# A nanobody against Thermotoga maritima UvrC

The target was UvrABC system protein C (UvrC) from Thermotoga maritima.

Target sequence: MKEKIRKKILLAPEEPGVYIFKNKGVPIYIGKAKRLSNRLRSYLNPQTEKVFRIGEEADELETIVVMNEREAFILEANLIKKYRPKYAVRLKDTDF

Starting nanobody, numbered sequentially rather than by an antibody scheme: QVQLVESGGSLVQPGGSLRLSCAASGRTSSTKTMGWFRQAPGKEREFVAAIIVSVGYANYADSAKGRFTLSRDNTKNTVYLQMNSLKPDDTAVYYCAASEKQSLRPGEERYAYWGQGTQVTVSS

A model of the two together, with the target as the first chain:
């Protein structure tokens, strides 16, 4: 994982939102969180091959803070539909 | 380091429509969120709408939902607030604001850059 991404994860707010891992400007994974800080810290200690690969491939991390979990869900769905990221959850895991 | 210039404020009749513009200049690459606030005479400044520049996703205050639409033109570093079905209660000075953070939360303290304001008057 690139150091700039690790630093951004450590500074992530305890707020609901969407996160976007990118490689060369292209979204490779889009997720949502009740608390961005808690969800993103799991990428520092990956428990699955998918989480590890996302963290290793990414050269950029974007975070977007929203009002609540409902807005995070809506925004995540819209961005996944728009960008069709490489590591889509529905393709790789039983957990949607 | 970012300058914001509002335009389009006018006198309109109740039920009318108006489009506000906010042009950003200077270090525009650091503006991640742009939004609108308004202040009616004798009232606190309140959130109207904000948009995440990179993805074009917007959030609206309850008073604006269904009537106002916030959009962006990134080639011109400009956002637009389309206001439909205007009411006398919409009369206010409308301020453009910008933040270096990607957040749709409505607190004005989250916005570092402010325009001078444009007057919207809905006649009663």
């Amino acid at each position: 994982m690139k150091e700039k991404i690790r630093k951004k994860i450590l500074l992530a707010p305890e707020e609901p939102g969407v996160y976007i891992f990118k490689n060369k400007g292209v979204p490779i994974y889009i997720g949502k969180a009740k608390r961005l800080s808690n969800r993103l810290r799991s990428y520092l200690n990956p428990q699955t091959e998918k989480v590890f690969r996302i963290g290793e491939e990414a050269d950029e991390l974007e975070t977007i803070v929203v009002m609540n979990e409902r807005e995070a869900f809506i925004l995540e769905a819209n961005l996944i539909k728009k960008y069709r990221p490489k590591y889509a959850v529905r393709l790789k895991d039983t957990d949607f | 380091q970012v300058q914001l210039v509002e335009s389009g404020g006018s006198l309109v009749q109740p039920g009318g429509s108006l489009r506000l513009s906010c042009a950003a200049s200077g270090r525009t690459s650091s503006t991640k969120t742009m939004g609108w606030f308004r202040q009616a005479p004798g009232k606190e400044r309140e959130f109207v709408a904000a948009i995440i520049v990179s993805v074009g996703y917007a959030n609206y205050a309850d008073s604006a939902k269904g009537r106002f639409t916030l959009s962006r033109d990134n080639t011109k570093n400009t956002v637009y607030l389309q206001m439909n079905s205007l009411k006398p209660d919409d009369t206010a000075v409308y301020y453009c604001a910008a933040s270096e953070k990607q957040s749709l939360r409505p607190g004005e303290e989250r916005y570092a850059y402010w325009g001078q304001g444009t007057q919207v008057t809905v006649s009663s």

All structures and binding changes described here were computed predictions, not measurements.

## CDR2 and CDR3 at the target's strand and helix

In the first round, the predicted affinity conferred by S to D at position 54 and S to I at position 103 of the binder trailed that of the starting design. Isoleucine lay against target V65, as serine had. Position 54 went from grazing target E62 to grazing target K82, and binder V55 lost target I64. Neither new side chain found a substantial new partner.

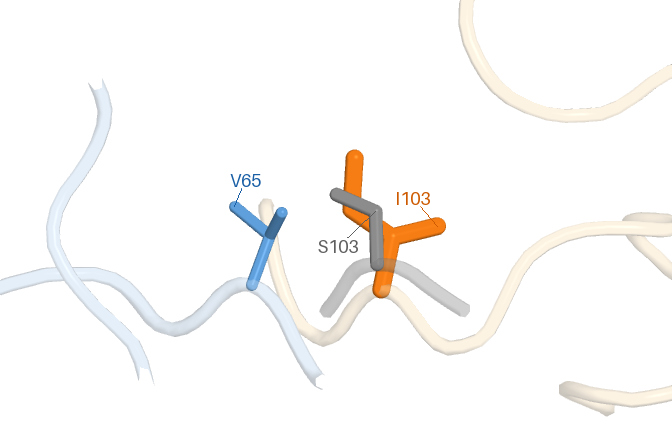
S to I at position 103 beside target V65, with the old side chain gray, the new one orange and target residues blue. The close-ups each come from a single predicted structure, whose polar contacts are dashed; the description keeps to bonds found in a majority of the models.

With S to R at position 103 and L to I at position 104, predicted binding weakened. Arginine added a salt bridge to target E15, but the pose shifted and position 104 lost its backbone hydrogen bond to target V65. Binder contacts with target I64 went too, so the new charge pair probably could not offset a poorer fit along the strand.

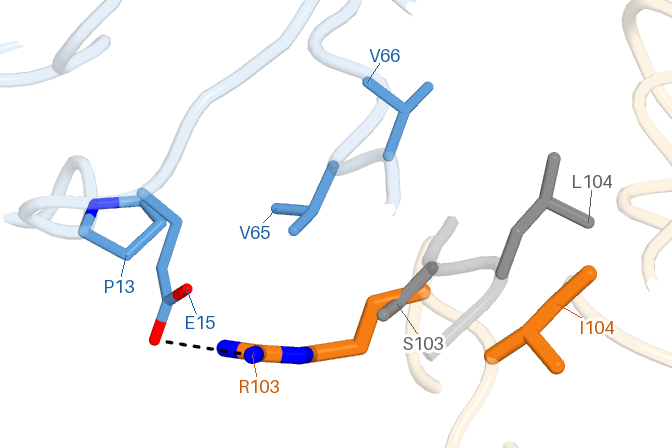
S to R at position 103 and L to I at position 104, with target E15, V65 and V66.

By the model's reckoning, the variant with Y to I at position 57 and N to Q at position 59 bound far more weakly than the starting design. Tyrosine had rested on target L75 and hydrogen-bonded to target E71. Isoleucine touched target L75 and L79, while glutamine, replacing an asparagine that only brushed target M67, took over the E71 bond. These reasonable contacts left the large drop unexplained, though the aromatic ring may have mattered.

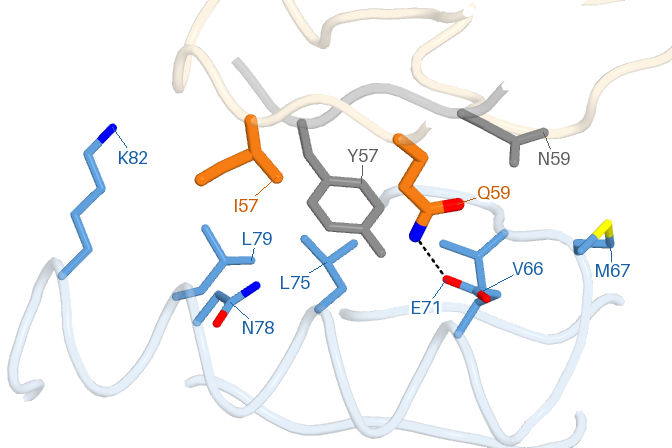
Y to I at position 57 and N to Q at position 59, with target M67, E71, L75 and L79.

Next came I to V at position 52 and S to F at position 103: a worse predicted binder. Valine kept isoleucine's contact with target I64, and phenylalanine kept serine's with target V65, so the large ring gained no new partner. Binder Y57 also lost its bond to target E71, but no single cause stood out.

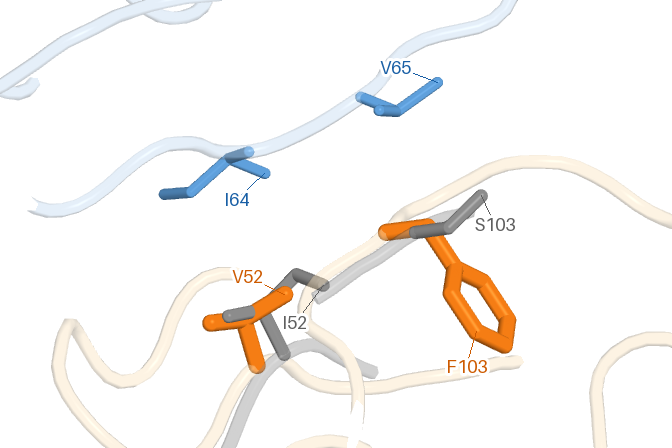
I to V at position 52 and S to F at position 103, with target I64 and V65.

The next round tried Q to L at position 102 and R to V at position 105, and the prediction was reduced binding. Leucine kept the backbone pairing with target V65 but could not make glutamine's hydrogen bonds to target E62 and the T63 backbone. Valine gave up arginine's salt bridge to target E15 for contact with target V66. Either polar loss could have been responsible.

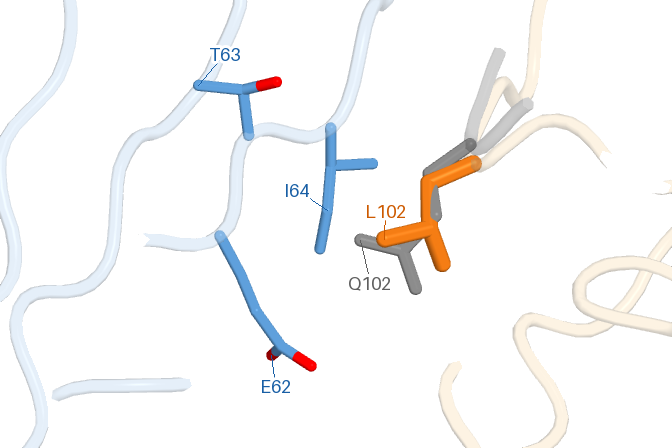
Q to L at position 102, with target E62, T63 and I64.

The modelled affinity conferred by S to Y at position 54 and P to F at position 106 fell far below that of the starting design, still the best design so far. Serine had been at the edge of target E62, and proline against target M67. The variant could not be placed reliably; either ring may have been too bulky, or the loop may have needed proline's rigidity.

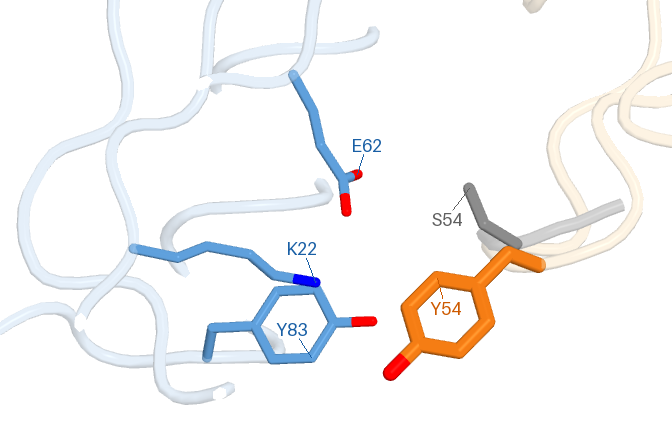
S to Y at position 54, with target K22, E62 and Y83.

With Y replacing I at position 52 as the only substitution, predicted binding weakened sharply. Isoleucine had sat against target I64, whereas tyrosine yielded no trustworthy complex. I inferred that this spot had room for a compact aliphatic side chain but not a large ring.

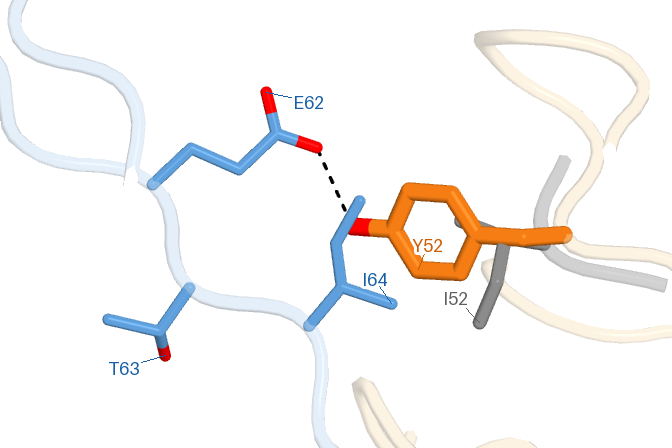
I to Y at position 52, with target E62, T63 and I64.

The variant with N to L at position 59 and L to A at position 104 was, by the model's reckoning, a far weaker binder than the best design so far. The new leucine made fuller contact with target M67, but position 104 lost its backbone bond to target V65. Alanine has the same backbone groups as leucine, so the larger side chain may have helped hold the loop in register.

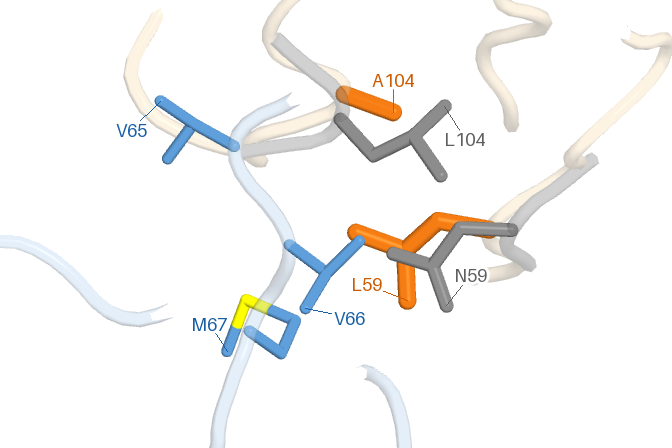
N to L at position 59 and L to A at position 104, with target V65, V66 and M67.

## The binder's CDR3 around target E15 and V65

Then came Y to F at position 57 and R to T at position 105: a worse binder in the prediction. Phenylalanine lay against target L75 and N78 but lacked the hydroxyl to bond with target E71. Threonine touched target V65 and V66 but, like valine earlier, made no salt bridge to target E15, a plausible cost in both rounds.

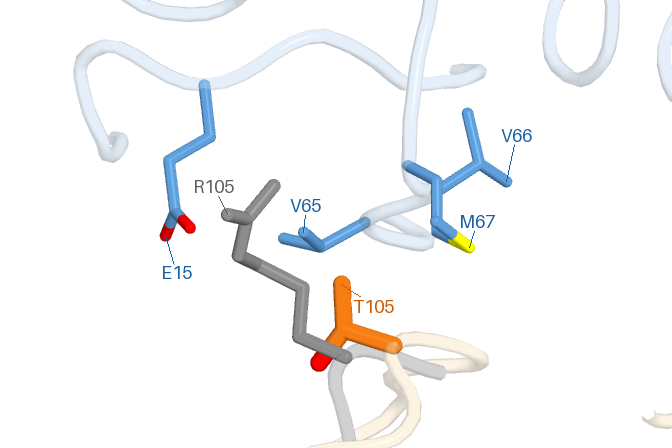
R to T at position 105, with target E15, V65, V66 and M67.

The following round tried R to L at position 110, and the prediction was enhanced binding. Arginine had formed a second salt bridge to target E15, while leucine made no lasting target contact. Binder Y57 traded target E71 for N78, and the binder's V55 backbone bonded to target K82, but losing variants had shown those changes too. Perhaps one positive partner for E15 was enough. This became the best design so far, and L110 was carried forward.

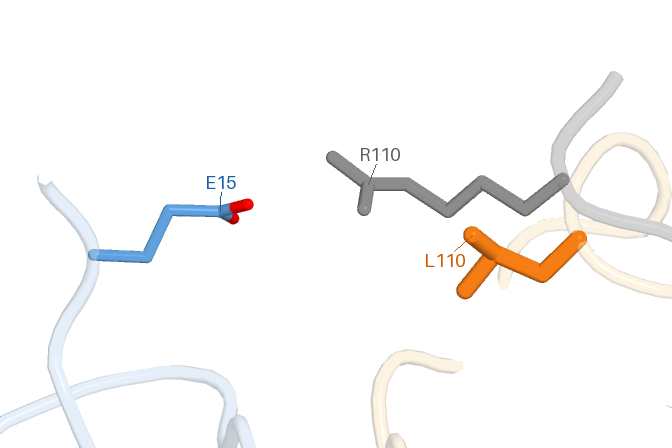
R to L at position 110, with target E15.

The predicted affinity conferred by S to I at position 103, now made alone, trailed that of the best design so far. Serine only skimmed target V65 in this design, and isoleucine made fuller contact. The contacts did not explain the loss, though a branched side chain might have strained the loop.

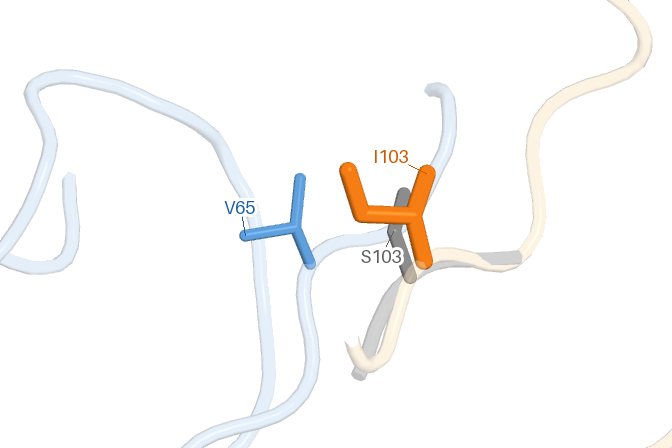
S to I at position 103, with target V65.

With I to V at position 52 and R to K at position 105, predicted binding improved. Valine still met target I64. Lysine preserved the salt bridge to target E15 and the contact with V65, and also reached M67, while binder L104 gained target I64. The slimmer side chains may have let the loops settle closer, though neither could be credited alone. Both were kept in the new best design so far.

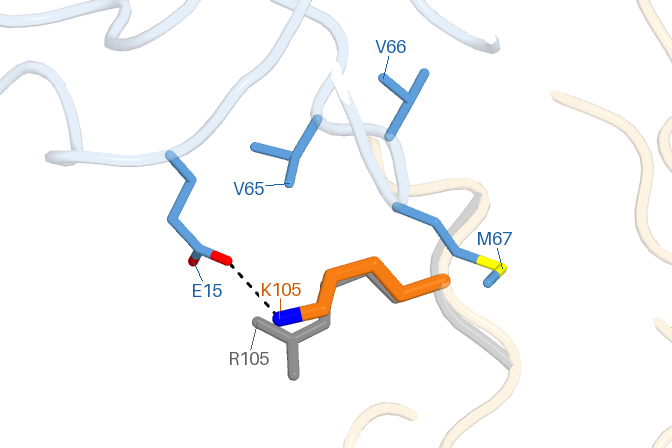
R to K at position 105, with target E15, V65, V66 and M67.

## Both loops along the target strand from E62 to V65

By the model's reckoning, the variant with V to D at position 52 and Q to V at position 102 bound far more weakly than the best design so far. No dependable arrangement emerged. Aspartate would put a charge against hydrophobic target I64, and valine could not supply glutamine's bonds to target E62 and T63; either might have sufficed.

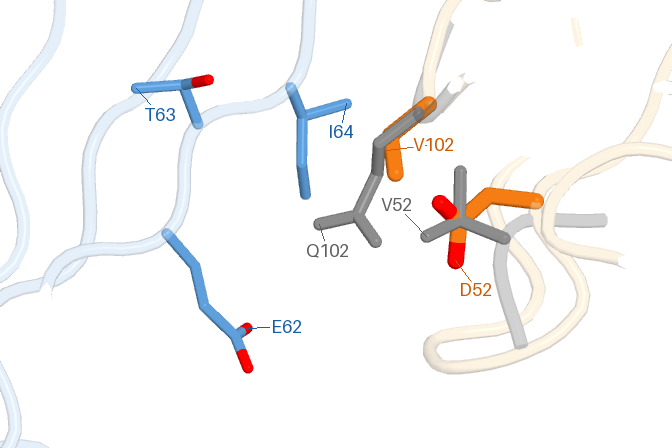
V to D at position 52 and Q to V at position 102, with target E62, T63 and I64.

Next were S to T at position 54 and S to G at position 103: a far worse predicted binder, again without a credible docking. Binder S54 had by now formed a hydrogen bond to target E62, which threonine's extra methyl might have disturbed. Glycine, replacing a serine that hardly met target V65, might have loosened CDR3.

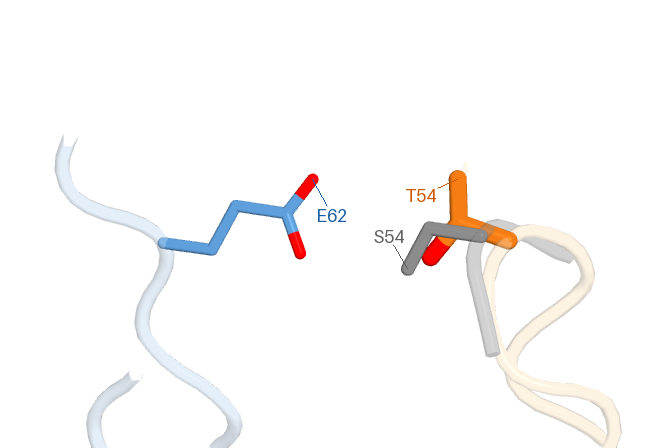
S to T at position 54, with target E62.

Another round tried L to P at position 104 and K to Q at position 105, and the prediction was greatly reduced binding. The complex was too uncertain to read. Proline lacks a backbone NH, which probably compromised the pairing leucine had made with target V65, and neutral glutamine could not replace lysine's salt bridge to target E15.

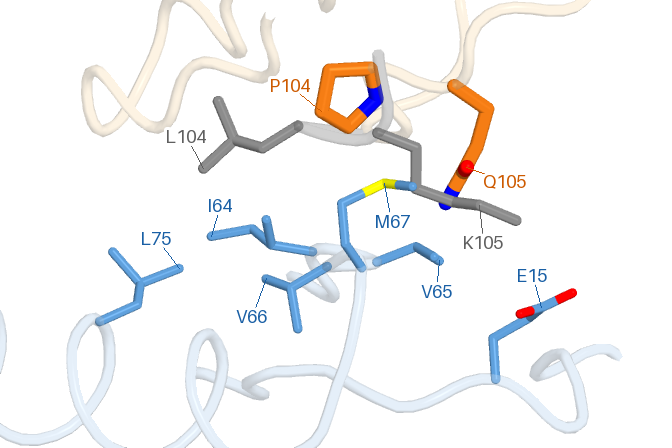
L to P at position 104 and K to Q at position 105, with target E15, I64, V65 and M67.

The modelled affinity conferred by S to H at position 54 and S to T at position 103 trailed that of the best design so far by a wide margin. Histidine retained serine's bond to target E62, and threonine still only brushed target V65. However, binder Q102 lost its own E62 bond, and binder V55 lost target I64 and Y83, suggesting that the added bulk displaced its neighbours.

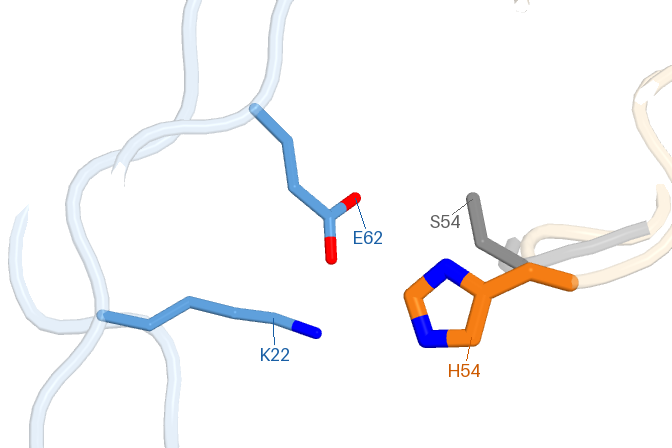
S to H at position 54, with target K22 and E62.

With V to L at position 53 and Q to N at position 102, predicted binding improved over the best design so far. Neither residue at 53 touched the target consistently. The shorter asparagine kept glutamine's hydrogen bonds to target E62, T63 and V65, although it, binder V55 and binder L104 all lost contact with target I64. The gain was not evident from the contacts and could have come from either substitution. Both were kept.

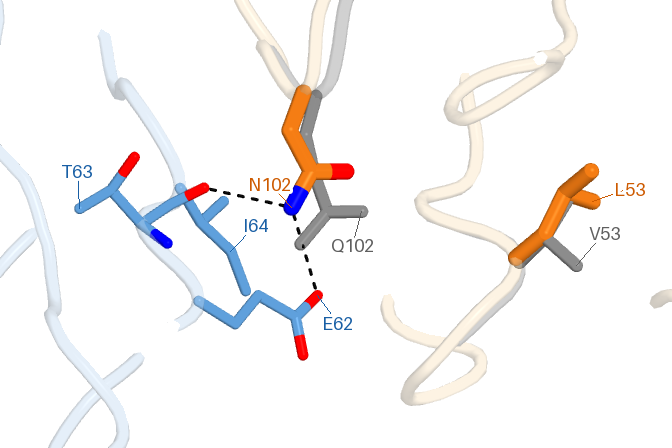
V to L at position 53 and Q to N at position 102, with target E62, T63 and I64.

## The whole interface

That design was the best overall, carrying V52, L53, N102, K105 and L110. Its interface was modelled with confidence, and it was predicted to bind far better than the starting nanobody.

Final sequence: QVQLVESGGSLVQPGGSLRLSCAASGRTSSTKTMGWFRQAPGKEREFVAAIVLSVGYANYADSAKGRFTLSRDNTKNTVYLQMNSLKPDDTAVYYCAASEKNSLKPGEELYAYWGQGTQVTVSS

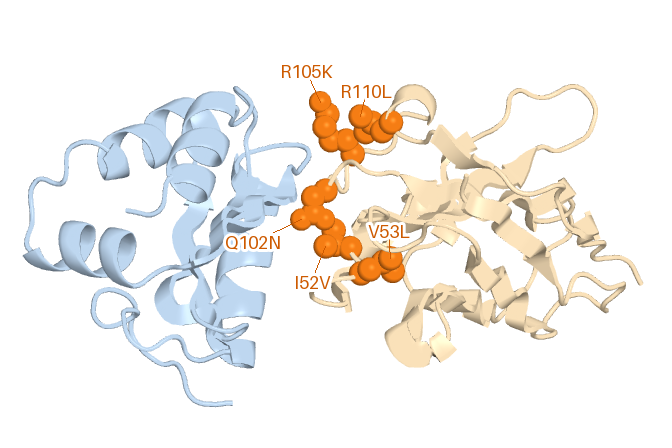
The final complex, with the target pale blue, the binder pale orange and side chains that differ from the start as orange spheres.

The predictions favored a CDR3 paired with the target strand through backbone bonds from binder positions 102 and 104 to target V65. That went with an amide side chain at 102 for target E62 and T63, leucine at 104, a positive residue at 105 for target E15, and proline at 106 against target M67. Leucine was preferred to a second positive charge at 110.

In CDR2, they favored a compact aliphatic residue at 52 against target I64 and serine at 54 for target E62. Binder V55 and Y57 covered the target's helical face, V55 at L79, K82 and Y83, and Y57 at L75 and N78.

Although most substitutions came in pairs, the predictions argued against a ring or charge at 52, replacing serine at 54 or 103, losing the amide at 102, changing leucine at 104 and neutralizing 105. Extra contacts seemed to count for less than preserving the fit along the strand.